Computed edits to a 65-residue minibinder against a LuxR family two component transcriptional regulator

The target was the LuxR family two component transcriptional regulator from Halomonas, taken as the sequence below, which may be one domain of the protein.

Target sequence: MTNQATSEPRVYVVEDDDSVRRSLGRLLMANGYAVACHESAESMLTTLPKNSTGCALLDIGLPDMDGVQLQALLATHSPALAVIFLTGNGELGAAVNGMKHGAVDYLIKPASEETLLPVVREALRRSACTLARLAAEQRVCEAMARLTRRELEVLEHVVGGWLNKQIAADLGIAEKTVKVHRSRVMAKMRVRSVAELARQCQMLGIVGPHLPEEPPE

Starting binder sequence: MTEEEMEETLEYLKEQLENGMKPFELIKEIHKYSQEPGFQINREYSIALIEILDEAFDALKEANQ

Predicted complex (target, then binder):
């Protein structure tokens, strides 16, 4: 069961300048966001629960870690947390590099309400989309963990486009046995068609063995 | 990086996690290795680094810093 705390922050501000940090925090709170502010990367990483969601406004020029480094670490720590960079003079090159690595956007300090709020809303939307995708992937992984080794082999061949007779030949088992395994795979994966099964496997990057033009013996 | 250098790196980082660096400094140290070409092309090495990093995140929270 997933417990969601209604008071958890949805927007994180990581900024070492007290004036900028307080100003952003007040602006976001005035617009209805639950905000957590940090003066350093260490402060954020010390308190942030793993797999947090929402968006993070990261100053590129933090004293203990640059914002691009923090972004990379957050991709592992909390992959559904969307990142927006805060940049000052001379940091535009680093902001562009961060965008190439998955940040949603960047903002030049000081950020006005008119520029900040649309970017935060989009970041929150992307956070929700990422969370949904990761949850779907986790459900498929859990279903696959319930498969026997033979069932997993049959699954891989099915998504590879093999016919039951071809699978039977390749695995050295009766075609009747392949049909039983296939039925169990479909039930455990909770799919009603090969197309659905293939879509789940594609989500995880699973591909079957090459279907030879010559049937395996 | 050679496979021997990767194993030495992993042993070093595990030792630092257990007996050495403060967790935040270890996190920064692990990040340096993740930027090396070996991380991107050696799946077993990259998985091992990520596992140590995850433990370092836990250690940071336990140190309450």
């Amino acid at each position: 069961m997933t417990n969601q705390a209604t008071s958890e922050p949805r927007v994180y501000v990581v900024e070492d300048d007290d004036s900028v940090r307080r100003s952003l925090g007040r602006l976001l709170m005035a617009n209805g966001y639950a905000v957590a502010c940090h003066e350093s990367a260490e402060s954020m990483l010390t308190t942030l629960p793993k797999n947090s969601t929402g968006c993070a406004l990261l100053d590129i020029g933090l004293p203990d870690m640059d914002g691009v480094q923090l972004q990379a670490l957050l991709a592992t720590h909390s992959p559904a947390l969307a990142v927006i960079f805060l940049t000052g003079n001379g940091e535009l090159g680093a902001a562009v590099n961060g965008m190439k690595h998955g940040a949603v956007d960047y903002l030049i300090k000081p950020a006005s309400e008119e520029t900040l709020l649309p970017v935060v809303r989009e970041a929150l939307r992307r956070s929700a989309c990422t969370l949904a995708r990761l949850a779907a992937e986790q459900r498929v992984c859990e279903a696959m963990a319930r498969l026997t080794r033979r069932e997993l082999e049959v699954l891989e061949h099915v998504v590879g486009g093999w016919l039951n007779k071809q699978i039977a030949a390749d695995l050295g088992i009766a075609e009747k046995t392949v049909k039983v395994h296939r039925s169990r795979v479909m039930a455990k994966m909770r799919v009603r068609s090969v197309a659905e099964l293939a879509r789940q496997c594609q989500m995880l990057g699973i591909v079957g063995p090459h279907l030879p033009e010559e049937p395996p013996e | 990086m050679t496979e021997e250098e990767m194993e030495e790196t992993l042993e070093y980082l595990k030792e630092q996690l257990e007996n050495g660096m403060k967790p935040f400094e270890l996190i920064k140290e692990i990040h340096k290795y993740s930027q090396e070409p070996g991380f991107q092309i050696n799946r077993e090495y990259s998985i091992a680094l990520i596992e140590i990093l995850d433990e370092a995140f836990d250690a940071l929270k336990e140190a309450n810093q």

The structures and the changes in binding reported here were all computed; none was measured.

The first round combined H to Q at position 31 with K to D at position 61. In the baseline, the binder's H31, on helix 2, packed against Q69 of the target, while K61, on helix 4, made only light contact with target residues L45, T46, T47, L48 and P49. Carrying both edits, the binder was probably much weaker than the baseline. The model no longer settled on a reliable placement, so no contacts could be read for Q31 or D61. One likely factor is that aspartate put a short, negatively charged side chain beside the nonpolar L45, L48 and P49, though the pair was not separated.

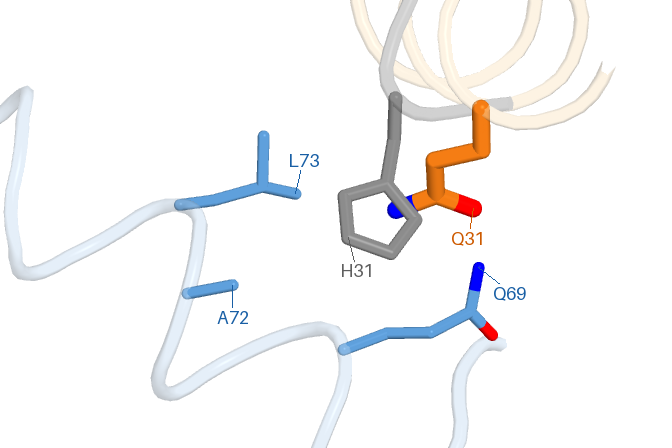
H31Q laid onto the earlier design's pose, with the old side chain in gray, the new one in orange and target residues Q69, A72 and L73 in blue. Dashes in these pictures mark polar contacts in a single prediction; only those that persist from model to model count as bonds in the text.

The next round paired H to K at position 31 with K to I at position 61, replacing the same contact with Q69 and the same light touch around L45 to P49. When introduced into this binder, the two edits were predicted to impair binding severely. Again the binder had no dependable position on the target. Lysine at 31 exchanged an aromatic ring for a flexible charged chain, which may suit the surface near L73 poorly, but nothing in the contacts shows which edit did the harm.

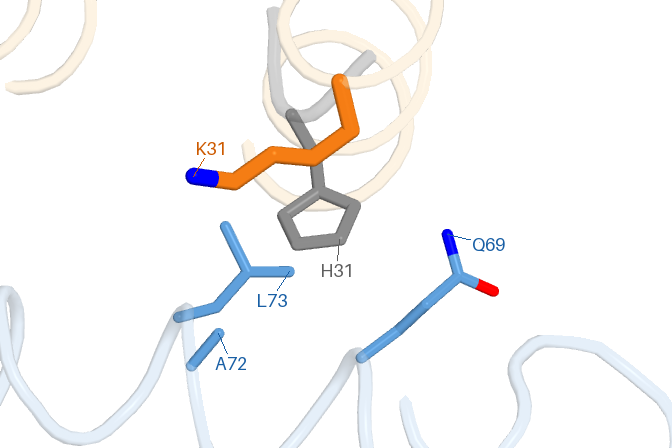
H31K laid onto the earlier design's pose, near target residues Q69, A72 and L73.

The third round joined L to F at position 53 with K to E at position 61. L53, on helix 4, had packed against L73 and T76 of the target, and K61 had its usual light contacts. The variant with both edits was predicted to be a far weaker binder than the baseline. Its pose was too uncertain to yield contacts. Phenylalanine's extra bulk at 53 and glutamate's negative charge at 61 are both plausible causes, and the round cannot choose between them.

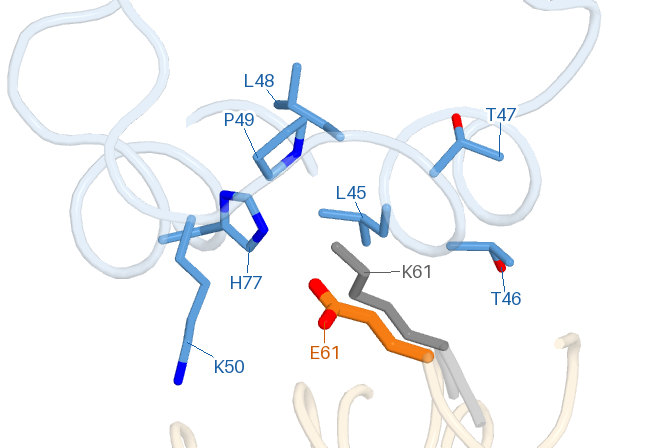
K61E, with target residues L45, T46, T47, L48, P49, K50 and H77.

H to Y at position 31 came next, together with F to M at position 57. H31 had packed on Q69, and F57, on helix 4, on L45, K50, L73 and H77. Carrying these edits, the binder was probably no different from the baseline, which was kept. Y31 stayed against Q69, while M57 held L45 and H77 but let go of K50 and L73. L53 lost T76, D54 lost a hydrogen bond from its backbone to K50, and D58 lost its salt bridge with K50. In return, K61 packed on T46 and hydrogen-bonded to H77. These gains may have offset the losses, helped by methionine being nonpolar like phenylalanine.

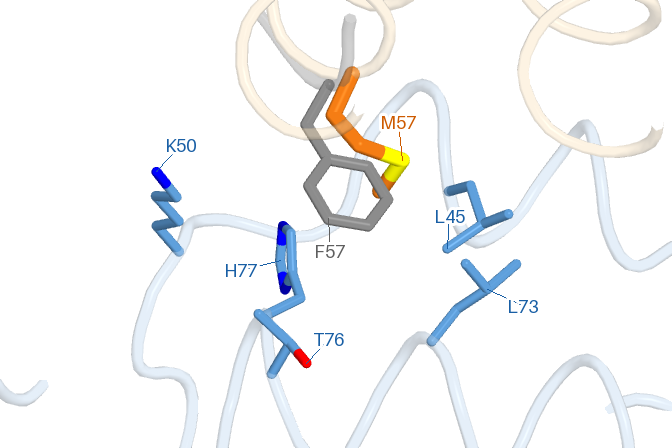
F57M, with target residues L45, K50, L73, T76 and H77.

The fifth round changed L to I at position 60 and K to F at position 61. L60 had packed on L45 and T46, next to K61's light contacts. When introduced into this binder, the pair was predicted to improve binding, and both edits were carried into the new baseline. I60 kept L45 and T46, while F61 now packed firmly on T47, L48 and P49. F24 also gained L45 and F57 gained T76, although D54 lost its backbone hydrogen bond to K50. The likeliest reason is that a nonpolar aromatic ring suits L48 and P49 better than a charged lysine does, though the share owed to I60 is unknown.

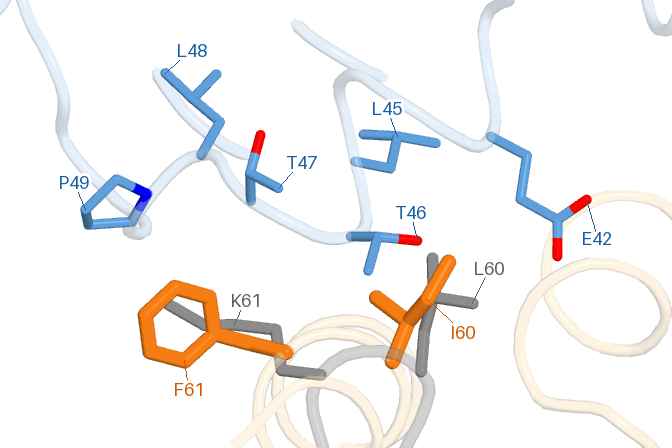
K61F and L60I, with target residues E42, L45, T46, T47, L48 and P49.

K to H at position 28 was then combined with H to Y at position 31. On helix 2, K28's side chain had hydrogen-bonded to the backbone of D64 and packed on M65, and H31 now touched both Q69 and L73. The variant with both edits was predicted to be a far weaker binder than the baseline. No trustworthy placement remained from which to read new contacts. Y31 had been tolerated earlier in a different pairing, so suspicion leans towards position 28, where histidine is shorter than lysine and less reliably charged.

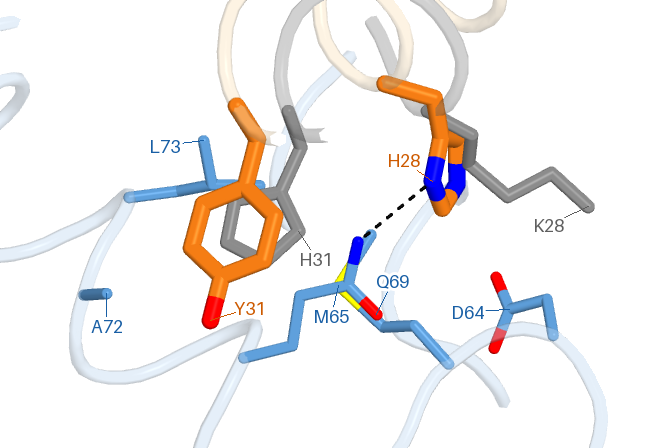
H31Y and K28H, with target residues D64, M65, Q69, A72 and L73.

The seventh round made two small reductions, I to V at position 27 and I to V at position 50. I27, on helix 2, had packed on L73, and I50, on helix 4, had only grazed T76. Carrying these edits, the binder was probably equal to the baseline, which stayed in place. V27 still packed on L73 and V50 still grazed T76, while K22 picked up a salt bridge with E42 of the target. Valine is only slightly smaller than isoleucine and just as nonpolar, which probably explains how little changed.

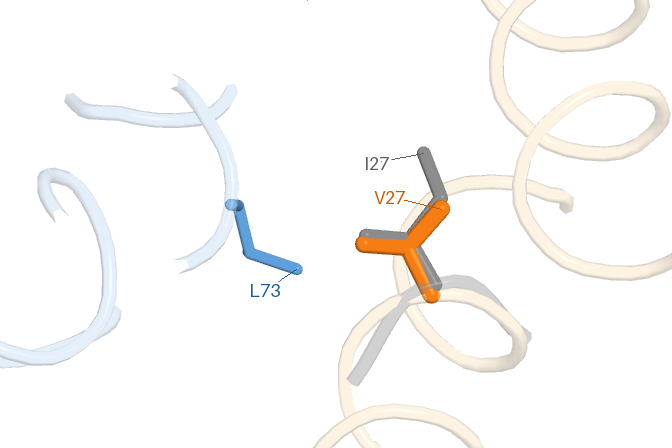
I27V, with target residue L73.

G to Q at position 38, on helix 3, was tried with Y to S at position 45, on helix 4. Neither residue had a steady contact with the target. When introduced into this binder, the two edits were predicted to improve binding, and both joined the baseline. Q38 and S45 made no steady contact either, so the interface does not explain the gain. Glutamine generally favors a helix more than glycine does, so a steadier binder fold is one possibility.

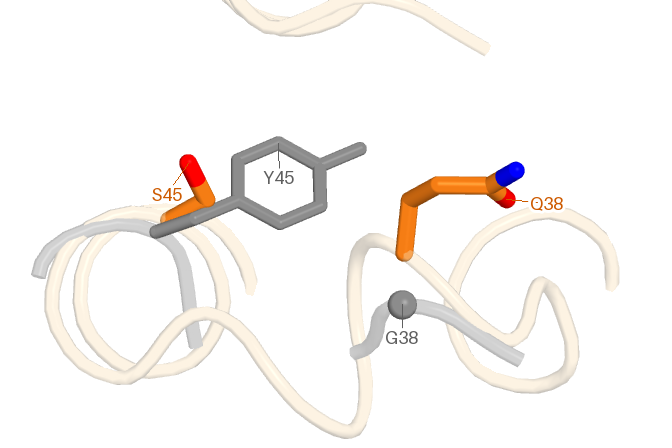
G38Q and Y45S, with no target residue close enough to be drawn.

The following round tested H to L at position 31 and N to W at position 64. H31 had packed on Q69 and L73, and N64, near the end of helix 4, on T46. The variant with both edits was predicted to bind no differently from the baseline, which was retained. L31 kept both of its neighbors, whereas W64 had no steady contact. Leucine's nonpolar side chain is a natural match for L73, and the touch on T46 from position 64 appears to be dispensable, at least in this pairing.

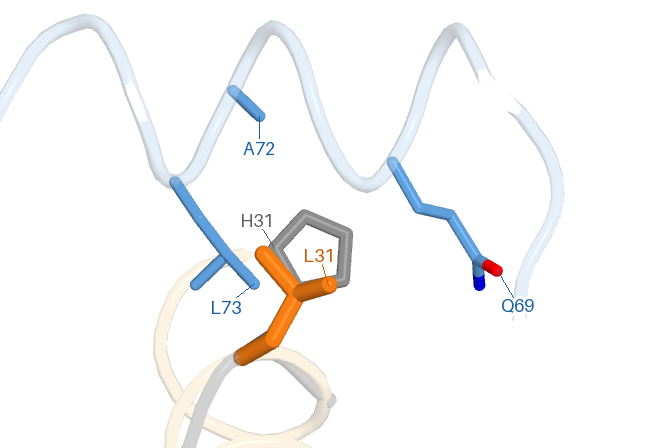
H31L, with target residues Q69, A72 and L73.

Two aromatic positions were edited together next: F to N at position 24 and F to Y at position 57. F24, on helix 2, had packed on A41, E42, L45, D64 and M65, and F57 on K50, L73, T76 and H77. Carrying these edits, the binder was probably much weaker than the baseline. The predicted complex lost its definition, and no contacts could be assigned. Asparagine is small and polar, a poor substitute beside L45 and M65, but the part played by tyrosine's added hydroxyl was not isolated.

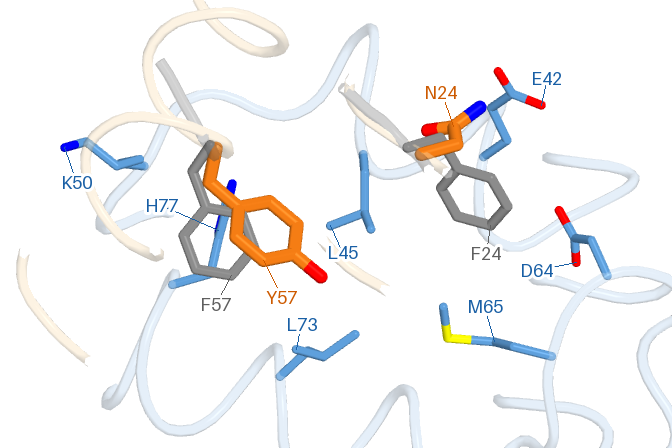
F57Y and F24N laid onto the earlier design's pose, with target residues E42, L45, K50, D64, M65, L73 and H77.

The eleventh round set I to T at position 27 beside D to E at position 54. I27 had packed on L73, while D54, on helix 4, had packed on K50 and formed a salt bridge with it. When introduced into this binder, the pair was predicted to impair binding severely, with no reliable pose left. Threonine is more polar than the isoleucine or valine accepted at 27, which may weaken the match to L73. Glutamate keeps the negative charge but is longer, so its share of the loss remains open.

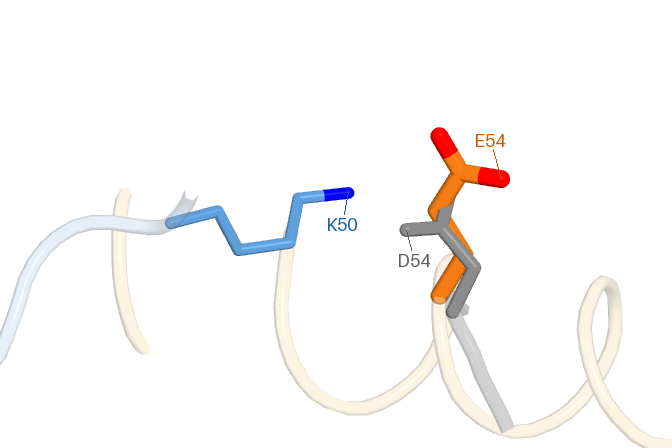
D54E laid onto the earlier design's pose, with target residue K50.

D to S at position 54 followed, with Q to M at position 65, a loop residue that had no steady target contact. D54 still had its packing and salt bridge with K50. The variant with both edits was predicted to be a weaker binder than the baseline, though the complex held together. S54 made a hydrogen bond to K50 in place of the salt bridge, and M65 touched nothing steadily. Uncharged serine cannot pair with lysine's positive charge, which probably accounts for much of the loss.

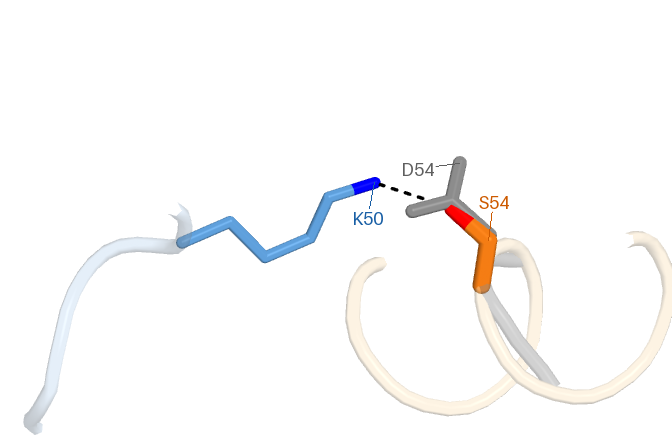
D54S, with target residue K50.

The next round replaced F with S at position 57 and Q with W at position 65. F57 had covered K50, L73, T76 and H77, and Q65 had no steady contact. Carrying these edits, the binder was probably much weaker than the baseline. Its placement became too uncertain to read. Serine is too small and polar to replace a large aromatic side chain against L73, a likely cause, although W65 was not tested alone.

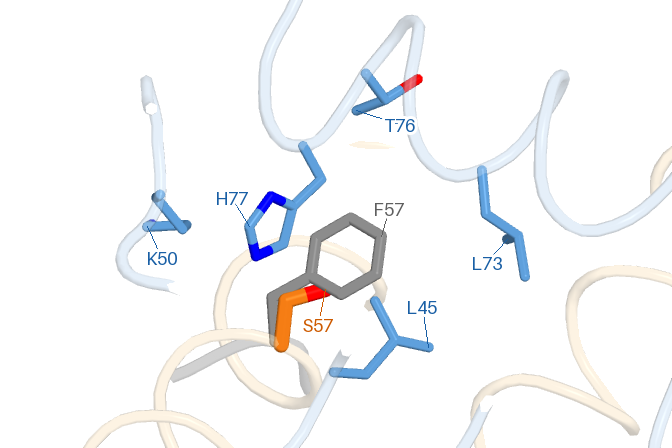
F57S laid onto the earlier design's pose, with target residues L45, K50, L73, T76 and H77.

I to L at position 50 was then paired with F to A at position 61. I50 had only grazed T76, while F61 had packed on T47, L48 and P49. When introduced into this binder, the edits were predicted to impair binding severely. L50 still grazed T76, but A61 had no steady contact, and I60 lost its packing on L45. Alanine is probably too small to fill the space that phenylalanine had occupied.

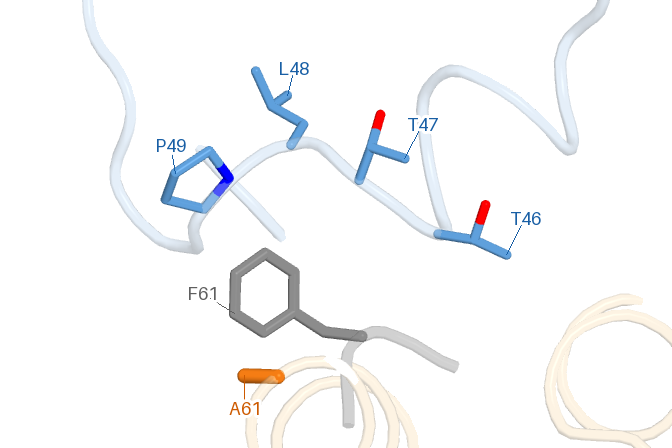
F61A, with target residues T46, T47, L48 and P49.

The last round changed D to A at position 54 and F to K at position 57, removing the salt bridge with K50 and the aromatic packing on K50, L73, T76 and H77. The variant with both edits was predicted to be a far weaker binder than the baseline, and no dependable pose survived. Losing a negative charge and adding a positive one close to K50 would be expected to cause repulsion, though the two effects were not separated.

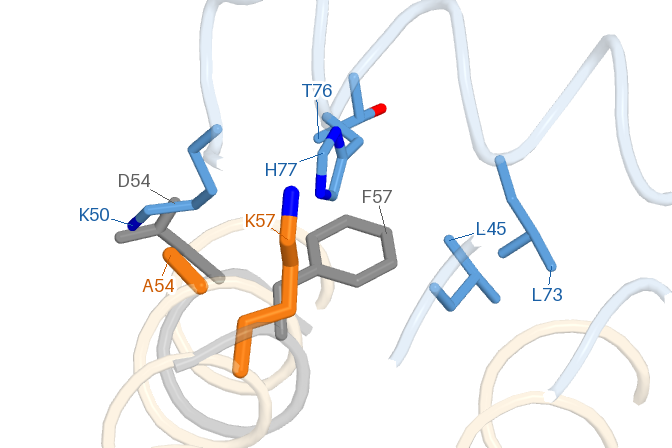
F57K and D54A laid onto the earlier design's pose, with target residues L45, K50, L73, T76 and H77.

The best design overall was therefore the starting binder with L60I, K61F, G38Q and Y45S. It was predicted to bind far better than the start, with a confidently modelled interface.

Final binder sequence: MTEEEMEETLEYLKEQLENGMKPFELIKEIHKYSQEPQFQINRESSIALIEILDEAFDAIFEANQ

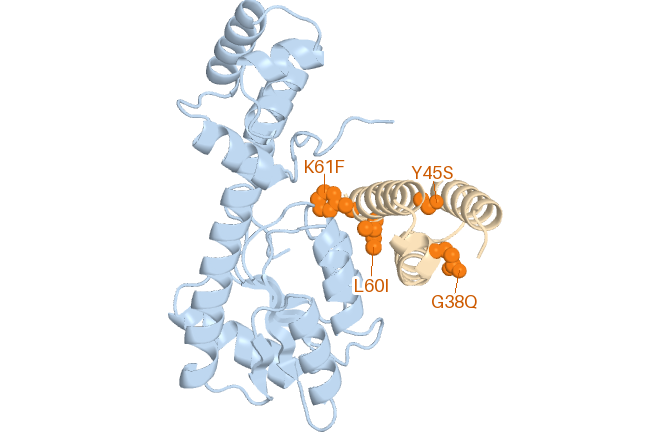
The whole final complex, with the target in pale blue, the binder in pale orange and the side chains that differ from the start as orange spheres.

The predictions favor a binder that lays two helices, 2 and 4, across this surface, with nonpolar side chains at its core. Position 24 favored phenylalanine against A41, L45 and M65, and position 27 a branched nonpolar residue, isoleucine or valine, against L73. Position 57 favored a large nonpolar side chain: phenylalanine was kept and methionine matched it in one pairing, while the rounds with tyrosine, serine or lysine all failed. At position 61, phenylalanine over T47, L48 and P49 was the best choice seen. Acidic residues and alanine there accompanied large losses, as did isoleucine, although always alongside another edit.

Charge mattered most opposite K50. Aspartate at position 54 was favored over serine, alanine and even glutamate, again with partner edits in every case. K28, beside D64 and M65, also seems worth keeping, on the evidence of a single paired round. Position 31 was more forgiving, accepting histidine, tyrosine or leucine near Q69 and L73, whereas the rounds with glutamine or lysine there did badly. What to avoid, then, is small or polar replacements in the nonpolar core and any loss of negative charge facing K50. The gain that came with Q38 and S45 is a reminder that residues away from the target can matter too, even when the contacts do not show why.